The starting design is an 89-residue minibinder that lies against its target, a phage integrase SAM-like domain-containing protein from Myroides, mainly through its second helix. All structures and binding effects described here are computed, not measured.

Target sequence: MQITIPVPTYLKKYLCVKYGNIKHVSKRTSLGIYLLDLLETDFNPKEILPTTGDDAYILDLSEFYANTLGVSLNVAKINNISNYLDKIFREHLFEFILIHKERTGRELPAIREFLEYYSITENDFKYETLYRDYKRFKERNPIKKGTRKIKRP

Starting design: GSKLTTMPTPEKIAEKQARLAEVQAKFAVDDARMKALKAEVEGSGEEPSPEQQKELRRLQIALMNHLIEIEWLKQLIPAMEEELAEMQQ

In silico complex, binder last:
Amino acid sequence: MQITIPVPTYLKKYLCVKYGNIKHVSKRTSLGIYLLDLLETDFNPKEILPTTGDDAYILDLSEFYANTLGVSLNVAKINNISNYLDKIFREHLFEFILIHKERTGRELPAIREFLEYYSITENDFKYETLYRDYKRFKERNPIKKGTRKIKRP
Amino acid sequence: GSKLTTMPTPEKIAEKQARLAEVQAKFAVDDARMKALKAEVEGSGEEPSPEQQKELRRLQIALMNHLIEIEWLKQLIPAMEEELAEMQQ
């Protein structure tokens, strides 16, 4: 059974490169385990973040999971899956930028390299939004300088 | 303002309108099948067979999935049209 997940276009581009045009959900991957857990979990409406989606990504459930989890499918679960997938993208992007800044001293080339790899344009993901969210990520995930460089060899 | 992450175009709006019509047609087919199967079960006066129970469950899931996508597209399309109109003044 195929489930339509509303996602922003930048997230669709990322997911299609990373997982293919349709993602088969199974317990054989960490992603699959977490997605199945989200489908099983009842959510408090106050804890569900709004989804911004002008595009769609397709998840494929086996007949077994469609029959056990598909009967309880609702908008809240779809939105929570969309938000989780966006979190995966953002964590990957921001960690990539942070690591490359630590090595080169420059953020902008890392941003361009990552977005070009996934074919994400300025029209898909505005730089001002990206940089604001990246600064918040850095504040929550500080990296101590010097300690790791001492142990490189 | 806008909840859209990309700038809408007439072509993208037409794609979403075509998808909405497609999902509405799938809903209509599955809804008719569900009603026909329920009438068959009720007309027999017996409990649904294992095969009938499986098909009823499959149709219920399919109809819910269609409704979620239909409601999403019904909200998305007017938002895209409004954004496009604002871009054109």

Along helix 2, the binder's I61 and I68 rest on the target's largely nonpolar stretch from G70 to I78, while N65 and E69 hydrogen-bond to the target's N-terminal strand. Further along, W72 lies against target P6, D55 and A56. The binder's N-terminal loop and helix 1 reach the acidic target pair D54 and D55. Each candidate is made from, and compared with, the best design so far, called the parent.

The first candidate combines M7Y and W72F, and the modelled interaction gets much weaker. Binder M7, in the N-terminal loop, only grazes target N123, whereas W72 both packs against the target and hydrogen-bonds to its G53 backbone. The candidate has no reliable placement. W72F is the likelier cause, although this pair cannot establish that.

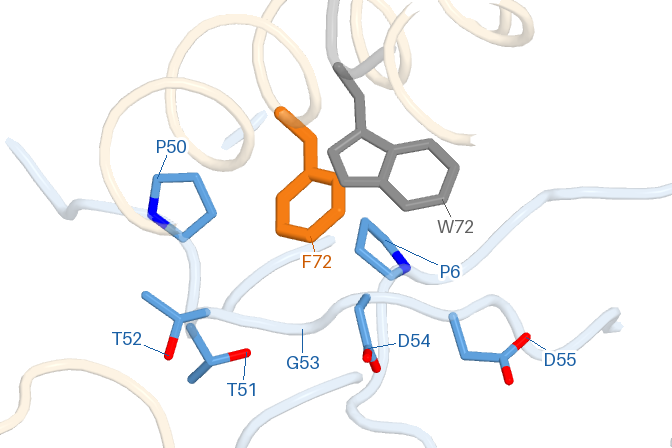
W72F near target P6 and P50 to D55, with the old side chain in gray, the new one in orange and target residues in blue. In every panel, a dashed line is a polar contact in that particular model; only those that persist from model to model count as bonds in the text.

W72F alone is also predicted to weaken binding greatly, so it suffices to produce a loss of that size. The model again cannot settle on a bound arrangement. Phenylalanine stays aromatic, but it offers less surface to target P6, D55 and A56 and has no ring NH for G53. Either deficit could matter.

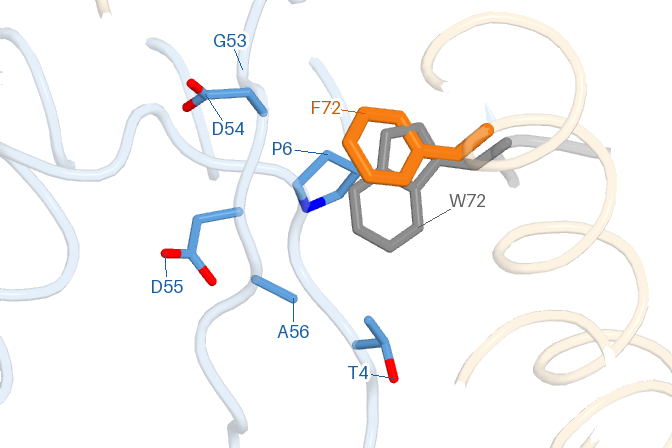
W72F with target T4, P6 and G53 to A56.

Pairing R19L with I68V is predicted to be harmful. Binder R19, on helix 1, scarcely reaches target T4, while I68 sits against target L73, N74, V75 and I78. Valine is one carbon smaller and may underfill this nonpolar patch, but the docking is uncertain and R19L could share the blame.

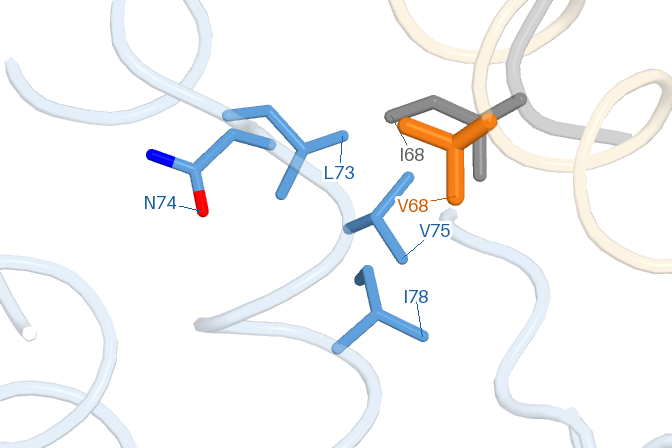
I68V beside target L73, N74, V75 and I78.

With K16Y and R57E, the modelled interaction becomes far weaker. In the parent, K16 on helix 1 forms a salt bridge with target D55, and R57 on helix 2 leans on target V71. No dependable complex emerges. Both substitutions remove a positive charge, and R57E adds a negative one on the side facing target E63, so poorer charge matching is a plausible explanation.

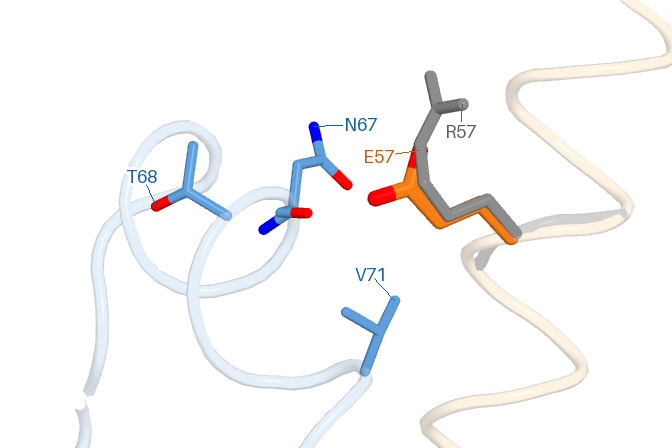
R57E, laid onto the parent's pose, near target N67, T68 and V71.

K3R and L4A, both in the N-terminal loop, are predicted to be harmless but bring no real gain. The original residues hardly meet the target. R3 now forms a salt bridge with target D86, hydrogen-bonds to T51 and S82 and touches P8, while A4 contacts target F125. Binder S2 and T6 also gain hydrogen bonds, and T5 leaves target Y10. The added contacts do not explain the flat result, and the parent is retained.

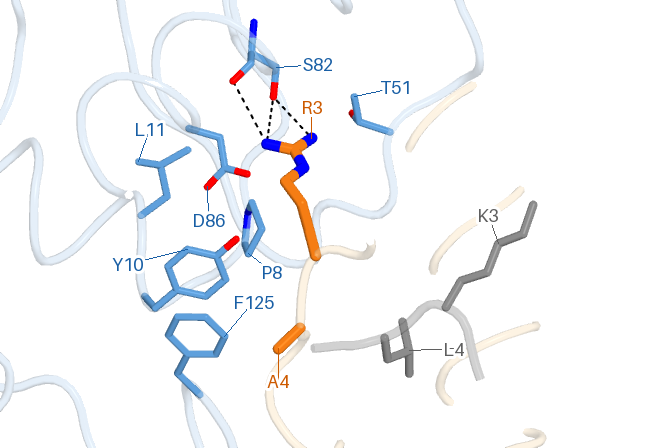
K3R and L4A, with the old binder laid onto the new pose, near target P8, T51, S82, D86 and F125.

The single substitution K16E is predicted to be very harmful. It replaces the binder's salt bridge partner for target D55 with a carboxylate, and the model finds no convincing fit. Lost attraction, perhaps compounded by repulsion from target D54 and D55, is the natural inference.

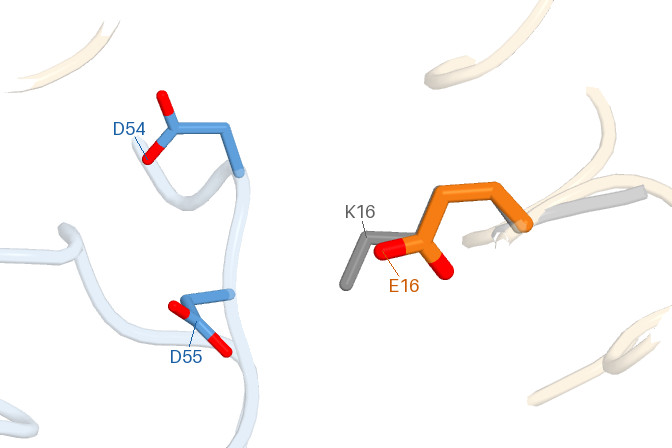
K16E, laid onto the parent's pose, with target D54 and D55.

T5D together with N65D is predicted to weaken binding sharply. Binder T5 hydrogen-bonds to target D54 and packs against P8 and Y10, while N65 hydrogen-bonds to the target's Q2 backbone. Charged aspartate cannot donate a side-chain hydrogen bond as threonine and asparagine can, and at position 5 it would face another acid. Either change may account for the unresolved placement.

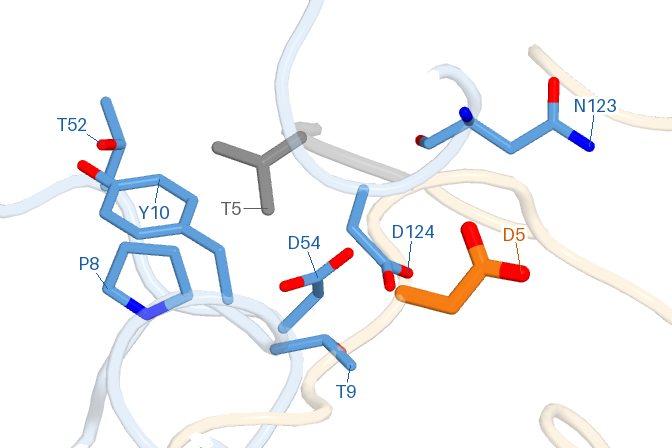
T5D, laid onto the parent's pose, near target P8, T9, Y10, D54 and D124.

The next candidate carries K16R and E69D, and its modelled interaction is much weaker, although both substitutions preserve charge. Arginine changes the shape of the group offered to target D55, and aspartate shortens the side chain that hydrogen-bonds to target T4. Geometry may therefore matter as well as charge, but without a trustworthy structure or separate tests the two effects remain entangled.

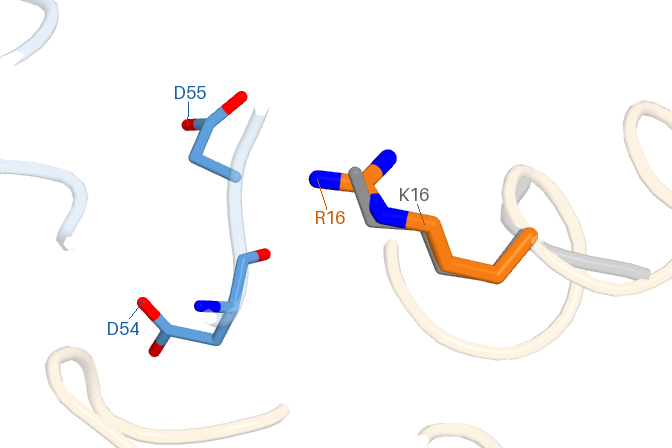
K16R, laid onto the parent's pose, with target D54 and D55.

A large predicted loss of binding also follows E69R with L76V. The first puts a longer, oppositely charged residue where glutamate meets target T4. The second shortens the leucine that rests on target D54, using a residue less suited to helices. The binder's position is again poorly defined. Both replacements tried at position 69 accompany losses, but neither is isolated.

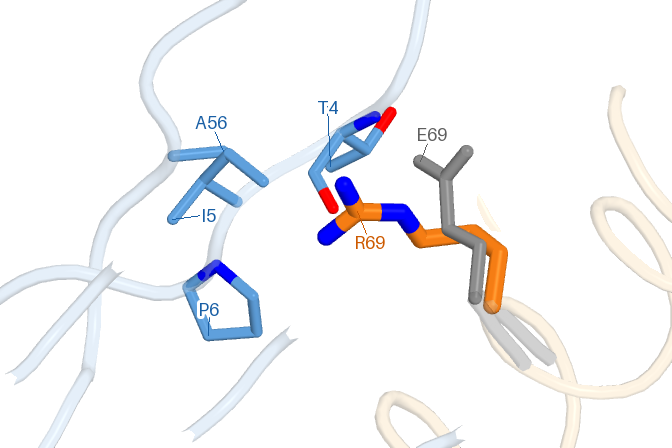
E69R, laid onto the parent's pose, near target T4, I5, P6 and A56.

T5S with I61F is predicted to strengthen binding greatly. Binder I61 touches target M1, G70 and V71, whereas F61 keeps M1 and reaches target I3, L61, A66, L69 and L73, suggesting that the ring fills a hydrophobic pocket more completely. S5 gives up target Y10 but keeps the hydrogen bonding to D54 and adds a bond to the T9 backbone. Binder N65 also comes against target L73. The pair wins out despite losing the binder's K54 salt bridge to target E63 and its R57 contact with V71, and this candidate becomes the parent.

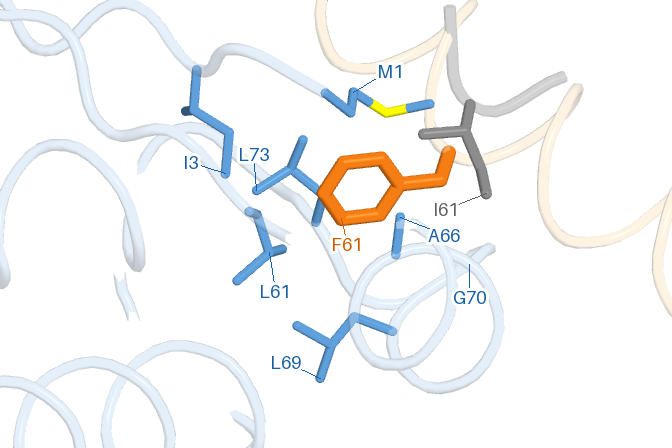
I61F among target M1, I3, L61, A66, L69, G70 and L73.

With L67K, the modelled interaction gets stronger. Neither leucine nor lysine at this helix 2 position makes a lasting contact with the target, so contacts do not explain the gain. Lysine may simply suit a solvent-facing site better. The substitution is carried forward.

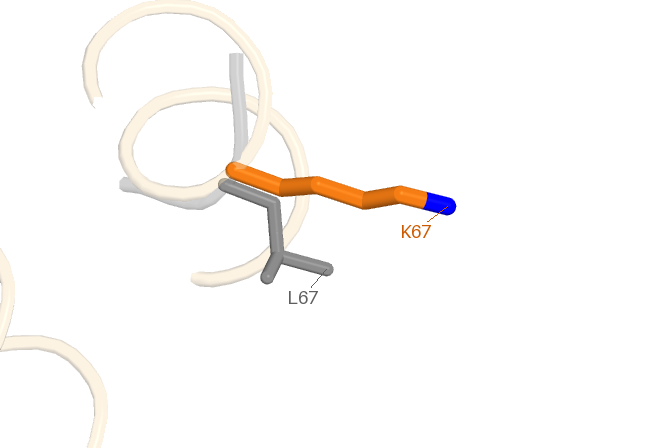
L67K, with no target residue close enough to be drawn.

S5T and F61I, which restore the starting residues, are predicted to be highly harmful. Binder I61 withdraws from target I3, L61 and L73 to its earlier contacts with M1, G70 and V71. T5 regains target Y10 but loses the bonds to T9, and N65 no longer packs on target L73. This supports the value of S5 and F61 as a pair without dividing the credit, and both stay.

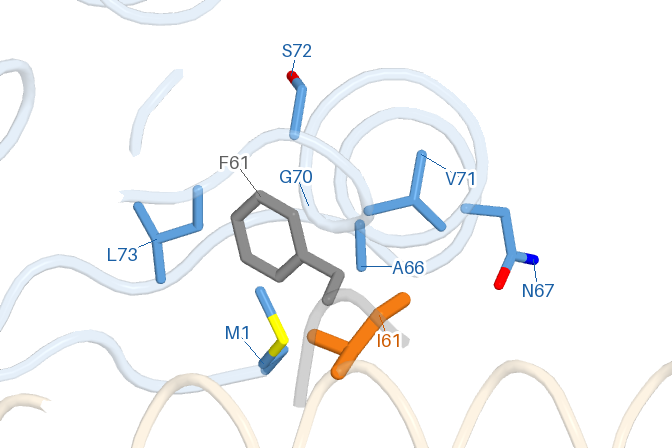
F61I with target M1, A66, N67 and G70 to L73.

The combination of A62I and I68L is predicted to be helpful. Binder A62 just brushes target M1, and I62 has no persistent contact. L68 keeps target L73, N74 and V75 but releases I78. Nearby, N65 gains packing on target I3 and a hydrogen bond to the T4 backbone, while F61 loses target S72. The helix may seat better against the target's first strand, though either substitution could be responsible. Both enter the parent.

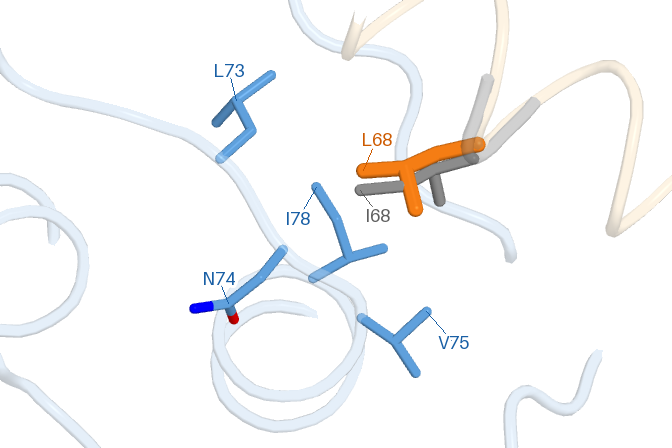
I68L beside target L73, N74, V75 and I78.

Introducing F61W and L68Q makes the modelled interaction far weaker. W61 touches the same target residues as F61, so its contacts show no defect, although its greater bulk could strain the fit. Q68 trades packing on target L73 and V75 for contact with I78 and a hydrogen bond to the V75 backbone. Binder R58 and M64 gain contacts with target M1 and S72, respectively. A polar amide on a nonpolar patch is a plausible cause, but it is not tested alone.

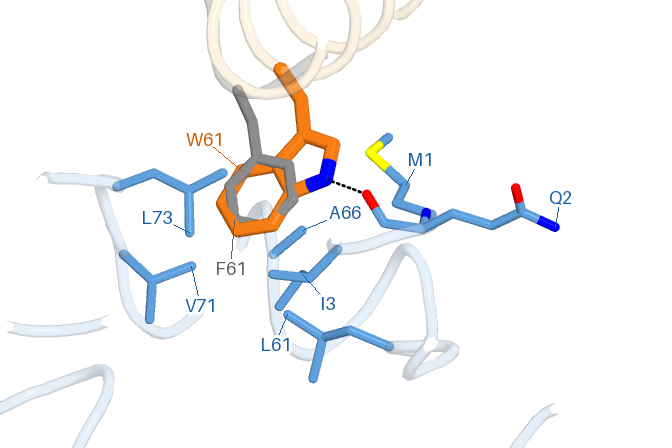
F61W among target M1, I3, L61, A66, V71 and L73.

W72Y is predicted to weaken binding severely. In this parent, W72 packs on target P6, T51, D54, D55 and A56. Tyrosine keeps only the P6 packing, though it hydrogen-bonds to the target backbone at G53 and D55, and binder S5 loses its backbone bond to D54. Since phenylalanine also fares badly here, the size and shape of the indole appear to matter, and hydrogen bonding alone does not replace them.

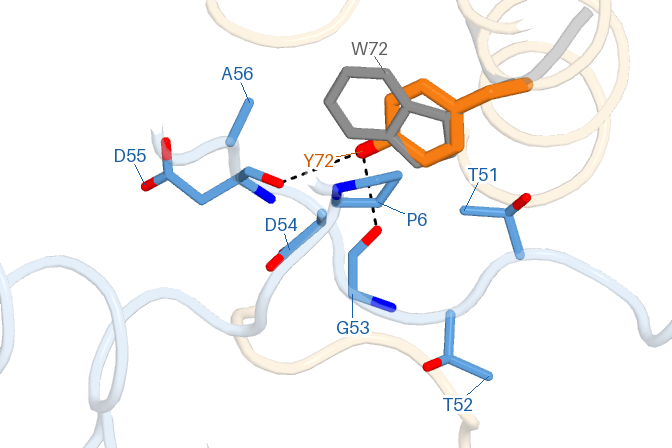
W72Y with target P6 and T51 to A56.

The best design overall carries T5S, I61F, A62I, L67K and I68L. It is predicted to bind far more strongly than the start, and its interface is modelled with confidence.

Final design: GSKLSTMPTPEKIAEKQARLAEVQAKFAVDDARMKALKAEVEGSGEEPSPEQQKELRRLQFILMNHKLEIEWLKQLIPAMEEELAEMQQ

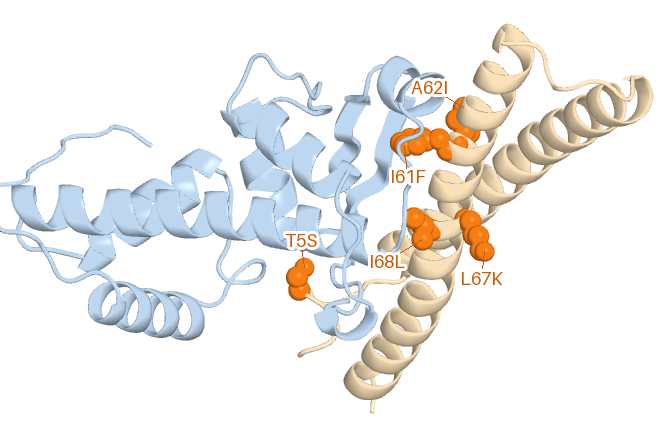
The final complex, with the target in pale blue, the binder in pale orange and side chains that differ from the start as orange spheres.

Against this target, the predictions favor a helix with tryptophan at binder position 72, covering target P6 and D54 to A56, and lysine at position 16, paired with target D55. Single substitutions support both. On evidence from paired changes, they also favor phenylalanine at 61 in the pocket lined by target M1, I3, L61 and L73, leucine at 68 against target L73 to V75, and serine at 5 bonding to target T9 and D54. N65 and E69 are best kept as polar partners for the target's first strand, and lysine is preferred to leucine at the noncontacting position 67. The predictions argue against smaller aromatics at 72 and acids facing target D54 and D55. Less certainly, they disfavor valine or glutamine at 68, tryptophan at 61 and replacements for E69.